# Tuning a minibinder against a DUF3617 family protein

The target, a DUF3617 family protein from Hyphomicrobiales (possibly a single domain of it): MLYRLALATLLIATVPALAQPRAAERRSTDFAGQWASQPGGRAGVEIRVSGHQIEAREVFTTRTASSCGTRGGGQVNGLTANIRFQGICADGRTTSDTRCTVTLETRDRIKTSCRNGHTAVLHRVGR

The starting minibinder, 74 residues long: MKISEYIKKALKKLKSEKNKNKNIKKVIKYLEKLLKGVEAGDLDYDAYKELRDFASKNKMDDVLSLIYLLFMFA

A model of the two together, with the target as the first chain:
């Protein structure tokens, strides 16, 4: 896990002076895609971007009449998004929410910092 | 704070309840499975889905809010 991240960092750092990934080359649409909690892991969340709107949802789609699923929605401005996450249930009920600042640190890495103190890093799946 | 620490705190609180009913015992069981997965660097999808459905059915909003952080954890 750390070796894959370190290896990717080394590969970026070892690209001859011709091309290194730069923050200015990322775009807000790079939030889109499927994301996992670990490098090389299975996706847990899918993100979609439309204009300045950003949506996130869990990829686990086994919903019954009693099921709730997590959804996030909000606004993206550049490489930062503000997303409200909550559970939305098939019967229309919603859970308590949490609000998070989500930053696209590289094209394949998202950092999340939530109002409740939770922090996380997500890694792109595929591409 | 990592999601594993949130799960551990929830487990500590639930295990300290004097009168654990059937629902609390089931939540403890699933949270322990989730914690084991998270500490091994993986999301136990079956435990997640079972706890999600159970907590949904029983309107356990605090449990739902906790486990939805799993999609943002590392």
């Amino acid at each position: 896990m750390l070796y894959r991240l370190a290896l990717a960092t080394l590969l970026i750092a070892t690209v001859p002076a011709l091309a290194q990934p730069r923050a200015a080359e990322r775009r807000s649409t790079d939030f889109a895609g499927q994301w996992a909690s670990q490098p090389g892991g299975r996706a847990g969340v899918e993100i979609r971007v439309s204009g300045h709107q950003i949506e996130a949802r869990e990829v686990f789609t086994t919903r019954t009449a009693s099921s709730c699923g997590t959804r996030g929605g909000g606004q993206v401005n550049g490489l930062t998004a503000n997303i409200r996450f909550q559970g939305i249930c098939a019967d229309g009920r919603t859970t308590s929410d949490t609000r998070c600042t989500v930053t696209l640190e590289t094209r394949d890495r998202i950092k999340t910092s939530c109002r409740n103190g939770h922090t996380a890093v997500l890694h792109r799946v595929g591409r | 704070m990592k999601i594993s620490e949130y799960i551990k705190k929830a487990l500590k609180k639930l295990k300290s309840e004097k009168n654990k009913n059937k629902n609390i015992k089931k939540v403890i069981k699933y949270l322990e499975k989730l914690l084991k997965g998270v500490e091994a660097g993986d999301l136990d999808y079956d435990a997640y889905k079972e706890l999600r459905d159970f907590a949904s059915k029983n309107k356990m909003d605090d449990v739902l809010s906790l486990i939805y952080l799993l999609f943002m954890f590392a």

The site spanned target strands bearing E58, C68, T70, F85 and H118, and loops bearing R42, F60, R93, T95 and S96. The binder met it mainly through helices 3 and 4, with its N-terminus beside target G117.

All structures and binding effects here came from computation, not measurement. Each design was made from the best one so far, called the template.

## 1. Y68Q

Set against the starting template, Y68Q was predicted to be an equivalent binder. On helix 4, tyrosine had rested against target T70 and Q86. Glutamine touched G87 and hydrogen-bonded to T95 and S96, apparently an even trade. It was not kept.

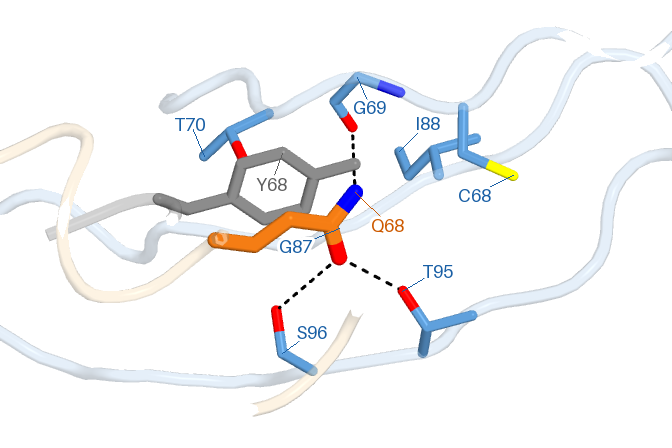
Y68Q, with the old side chain gray, the new one orange, and target residues including T70, T95 and S96 blue. In every panel, a dashed line is a polar contact in that particular model; the text counts only contacts that most of the models share.

## 2. D61K and A74V

With D61K and A74V, predicted binding was severely impaired. Binder D61 had formed a salt bridge with target R93, while A74 only grazed S37, Q38 and A120. Lysine might repel R93, but the variant could not be placed reliably, and neither mutation could be singled out.

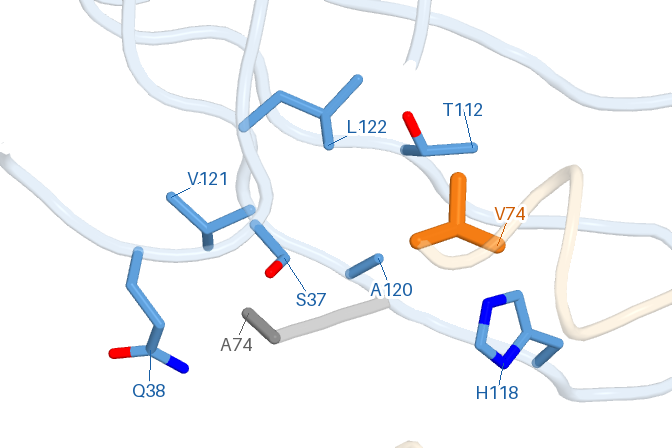
A74V, overlaid on the template's pose, near target S37, Q38 and A120.

## 3. K59E and L64D

Applied to the template, K59E and L64D strongly disfavored modelled binding. The binder's loop residue K59 had lain against target R93, and helix 4's L64 against C68 and T95. No dependable complex emerged. Aspartate's poor fit in helices is one possible cause.

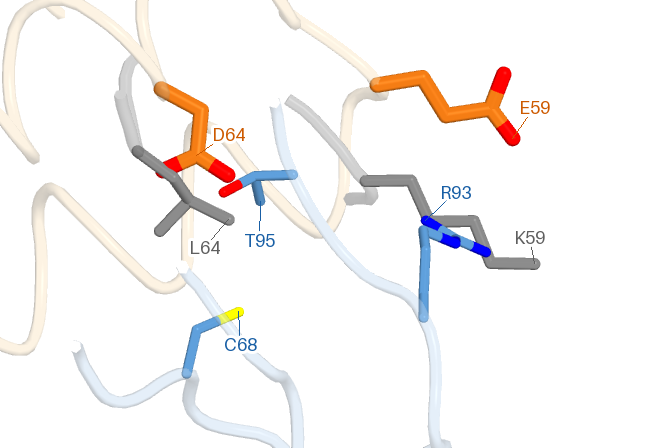
L64D and K59E with target C68, R93 and T95.

## 4. F71P

The F71P variant was a stronger predicted binder and became the template. Near the end of helix 4, phenylalanine had covered target G44, E58 and F60, whereas proline touched only E58. Losing bulk may have let the binder resettle, since its M1 and Y68 gained backbone hydrogen bonds to target T119 and T70, respectively.

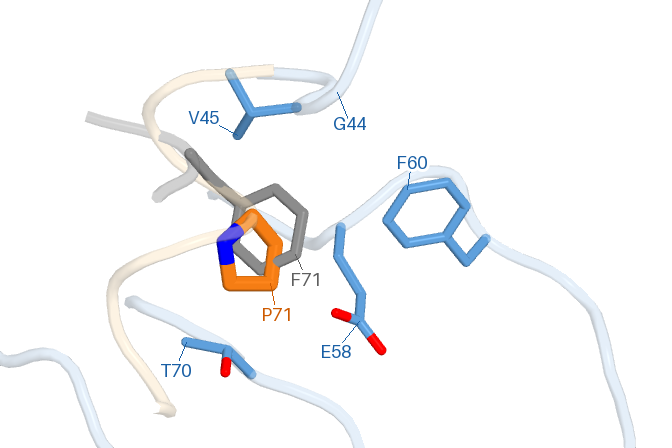
F71P with target G44, E58 and F60.

## 5. P71H

Computed binding was greatly impaired by P71H. Proline had sat against target E58, and the histidine variant found no convincing position. The site plausibly preferred a compact residue to either aromatic ring.

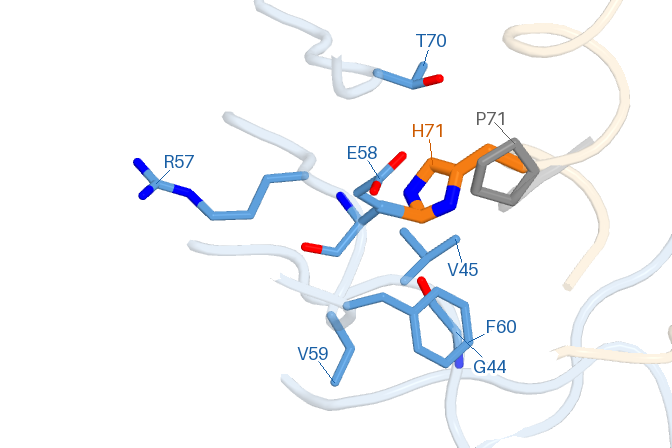
P71H with target V45, E58 and F60.

## 6. Y48K

Y48K was predicted to disfavor binding heavily. This helix 3 tyrosine had leaned on target F60, and with lysine the binder's placement became uncertain. A flexible, charged chain probably could not replace the ring-to-ring contact.

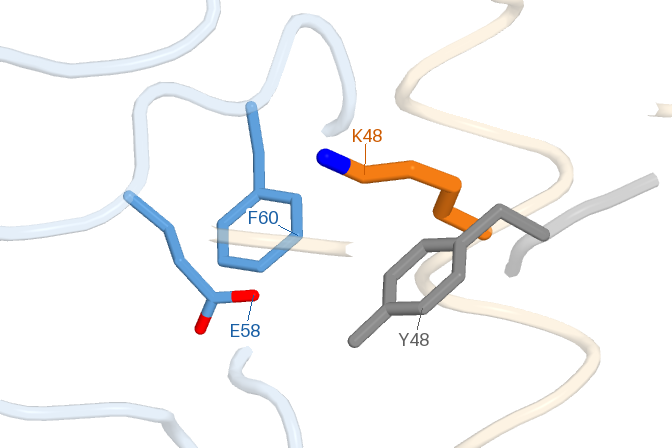
Y48K with target E58 and F60.

## 7. D53Q and Y68H

Compared with the template, the D53Q and Y68H variant was a weaker predicted binder. Position 53 on helix 3, previously without a stable partner, reached target T64. Histidine 68 kept the backbone hydrogen bond to target T70 but lost tyrosine's broad contact with F85 to G87 and T95 to T98, a plausible cost.

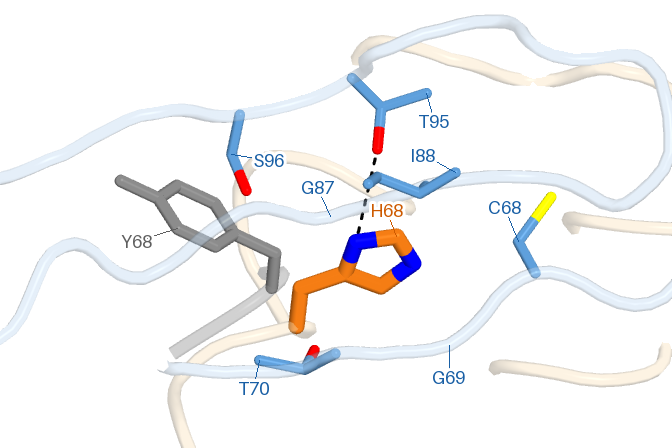
Y68H with target T70, G87, T95 and S96.

## 8. K59A and S65Y

Modelled binding was impaired with K59A and S65Y. Alanine gave up lysine's salt bridge to target D91. On helix 4, tyrosine replaced serine's hydrogen bond to the target S96 backbone with packing against T95 and S96. Either polar loss could have mattered.

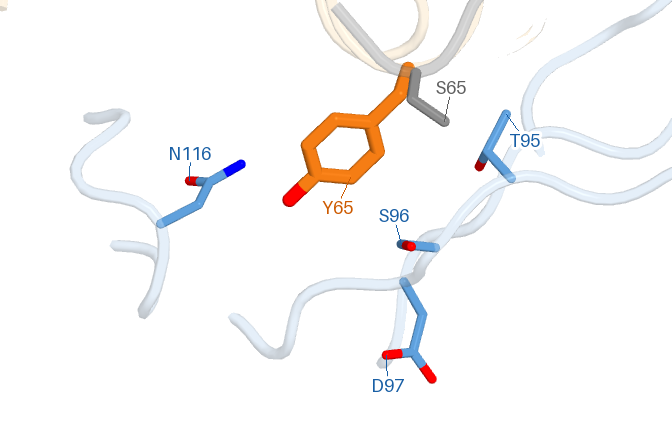
S65Y with target T95, S96 and D97.

## 9. Y68Q and M72L

Together, Y68Q and M72L disfavored predicted binding. Glutamine hydrogen-bonded to target G69 and T95 but shed most of tyrosine's packing. Leucine, also on helix 4, kept methionine's contacts with target V45, T70 and F85, losing R57 and E58. Y68Q had been neutral on an earlier template, so the blame stayed unclear.

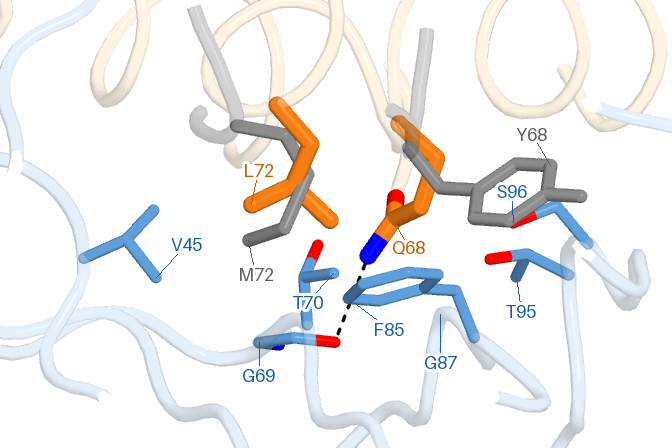
Y68Q and M72L with target V45, G69, T70, F85 and T95.

## 10. Y48W and L69R

The Y48W and L69R variant was a far weaker binder in the prediction, with no trustworthy placement. Binder Y48 had touched target F60, and L69 had nestled among F85, T98 and H118. Either tryptophan's bulk or a partly buried arginine charge could have been responsible.

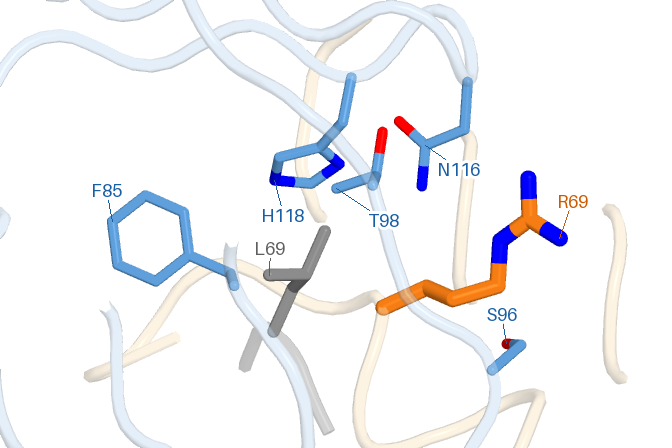
L69R, overlaid on the template's pose, near target F85, T98 and H118.

## 11. L64P

Expected binding was sharply impaired by L64P. Leucine had contacted target C68, and the variant gave no reliable complex. Proline lacks a backbone amide hydrogen and may have distorted this stretch of helix 4.

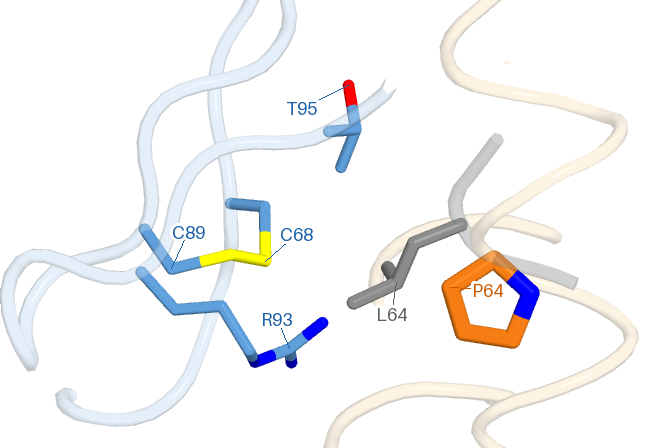
L64P with target C68, C89, R93 and T95.

## 12. D53Q

Applied alone, D53Q was computed to be binding-neutral and was not kept. Neither aspartate nor glutamine held a lasting target contact. This pointed to Y68H as the likelier liability in design 7.

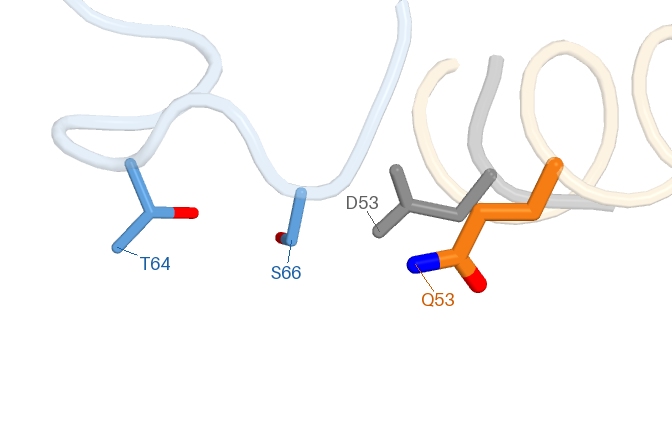
D53Q with target T64 and S66.

## 13. G41S and A74Y

Set against the template, G41S with A74Y made a much weaker predicted binder. The backbone of binder loop residue G41 had hydrogen-bonded to target Q38, and terminal A74 had brushed S37. Larger residues may have crowded this edge, but the model was too uncertain to tell.

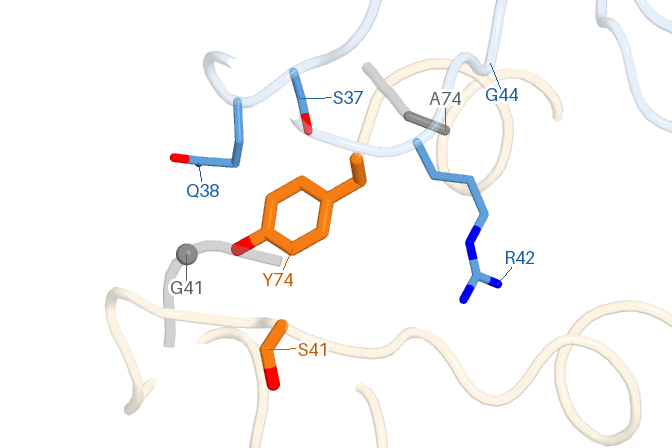
A74Y and G41S, overlaid on the template's pose, near target S37, Q38 and R42.

## 14. S65E and M72L

Predicted binding improved with S65E and M72L, and both joined the template. Glutamate kept serine's hydrogen bond to the target S96 backbone and added another to its side chain. Leucine again held target V45, T70 and F85 while releasing R57 and E58. The fuller grip on S96 may have helped, though neither mutation was tested alone.

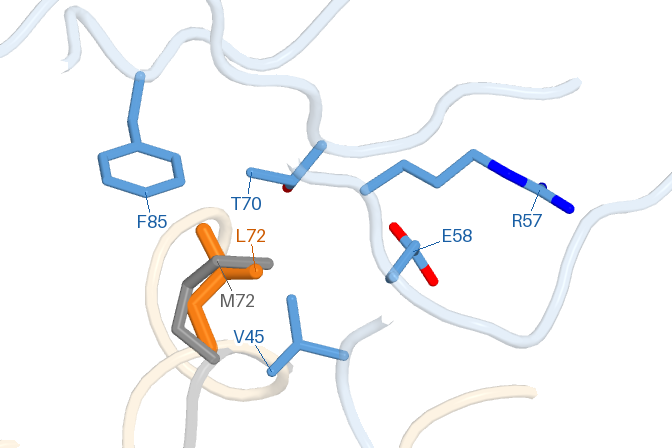
M72L with target V45, R57, E58, T70 and F85.

## 15. S56H and E65D

On that template, S56H and E65D favored modelled binding and were carried forward. Helix 3's serine had contacted target S67, C68 and R93. Histidine also reached C89 and D91, hydrogen-bonding to S67 and D91, while aspartate 65 preserved glutamate's bonds to target S96. A ring able to both pack and hydrogen-bond seemed to suit this patch, but the credit belonged to the pair.

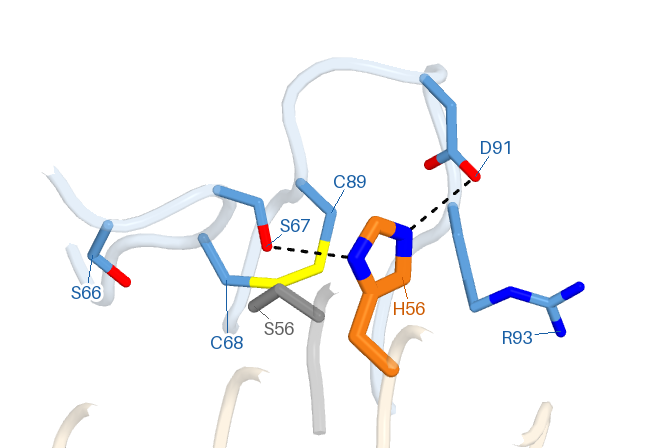
S56H with target S67, C68, C89, D91 and R93.

## 16. R52Y and L69N

The R52Y and L69N variant was predicted to be a far weaker binder. On helix 3, tyrosine gave up arginine's salt bridge to target E58 and hydrogen-bonded to T70, while binder K49 took over E58. Asparagine traded leucine's packing against target F85, T98 and H118 for a hydrogen bond to H118, perhaps a poor return for lost hydrophobic contact.

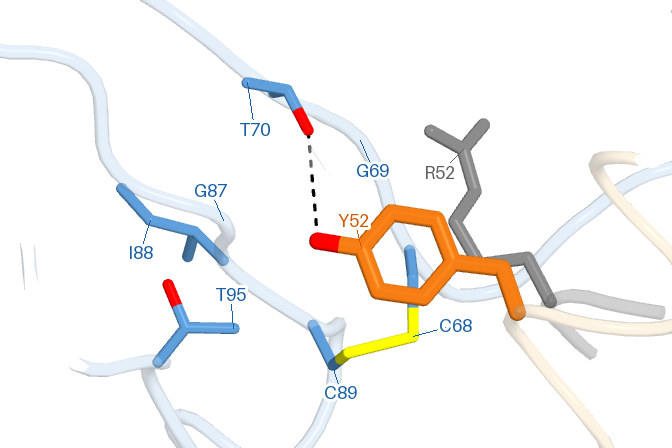
R52Y with target C68, G69 and T70.

## 17. Y45Q and R52Y

Computed binding was essentially unchanged with Y45Q and R52Y, so the template stood. Glutamine on helix 3 retained tyrosine's contacts with target R42 and F60 and added hydrogen bonds to the A43 and T61 backbones. Binder Y52 and K49 rearranged as in design 16. That cast suspicion on L69N there, although Y45Q might have offset a cost here.

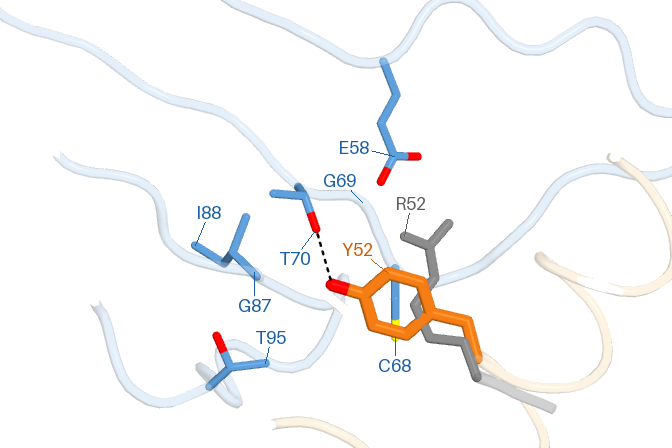
R52Y with target E58, C68, G69 and T70.

## 18. L64E

L64E favored predicted binding and entered the template. Leucine by then only skimmed target R93 and T95, whereas glutamate settled against T95. Binder R52 left target E58 for hydrogen bonds to G69 and T70. A helix-friendly acid near target R93 may have helped, though no salt bridge between them appeared.

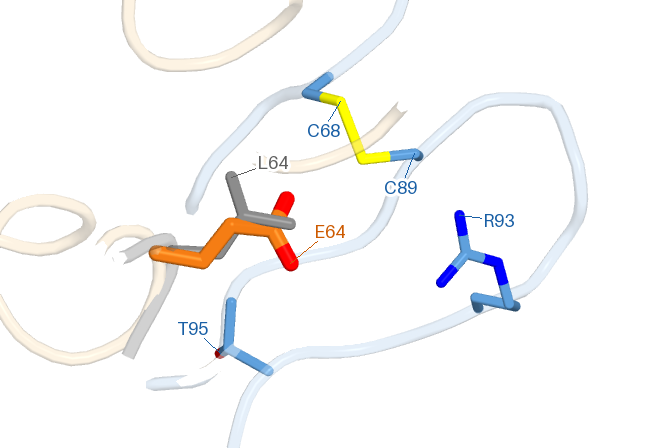
L64E with target C68, R93 and T95.

## 19. D61P

The D61P variant was an equivalent predicted binder and was not adopted. Neither residue engaged the target consistently. Proline was probably tolerated because this position began helix 4, where its missing amide hydrogen matters little.

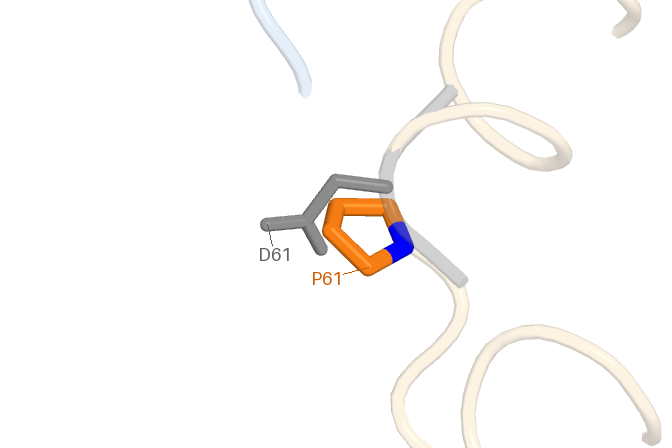
D61P, with no target residue close enough to be drawn.

## What the target wants from a binder

Design 18 was the best overall, with far better predicted binding than the start. It carried S56H, L64E, S65D, F71P and M72L.

Its sequence: MKISEYIKKALKKLKSEKNKNKNIKKVIKYLEKLLKGVEAGDLDYDAYKELRDFAHKNKMDDVEDLIYLLPLFA

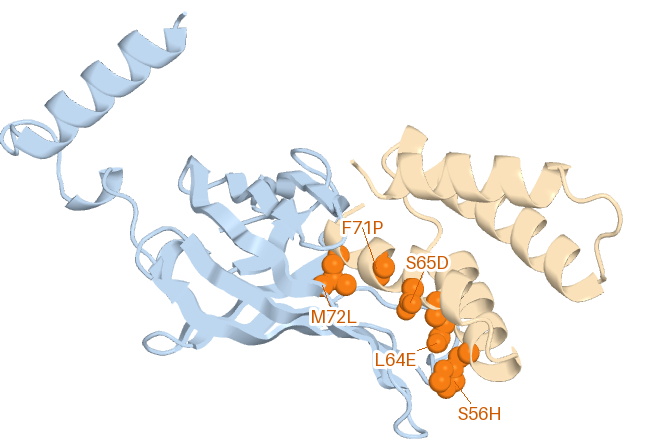
The final complex, with the target pale blue, the binder pale orange and side chains changed from the start as orange spheres.

The predictions favored hydrophobic packing bordered by polar contacts. On helix 4, binder Y68, L69, L72 and F73 gathered around target F85, and on helix 3, Y45 and Y48 met target F60. Position 71 did best with compact proline. The binder's M1 backbone paired with target G117 and T119.

Along the target loop from D91 to S96, the favored combination was binder histidine at 56, lysine at 59, glutamate at 64 and an acid at 65. Positions 53 and 61 tolerated glutamine and proline, respectively.

The predictions argued against lysine at binder position 48, proline at 64 and histidine at 71. On the less certain evidence of paired mutations, they also discouraged histidine at 68, polar residues at 69 and larger side chains at 74.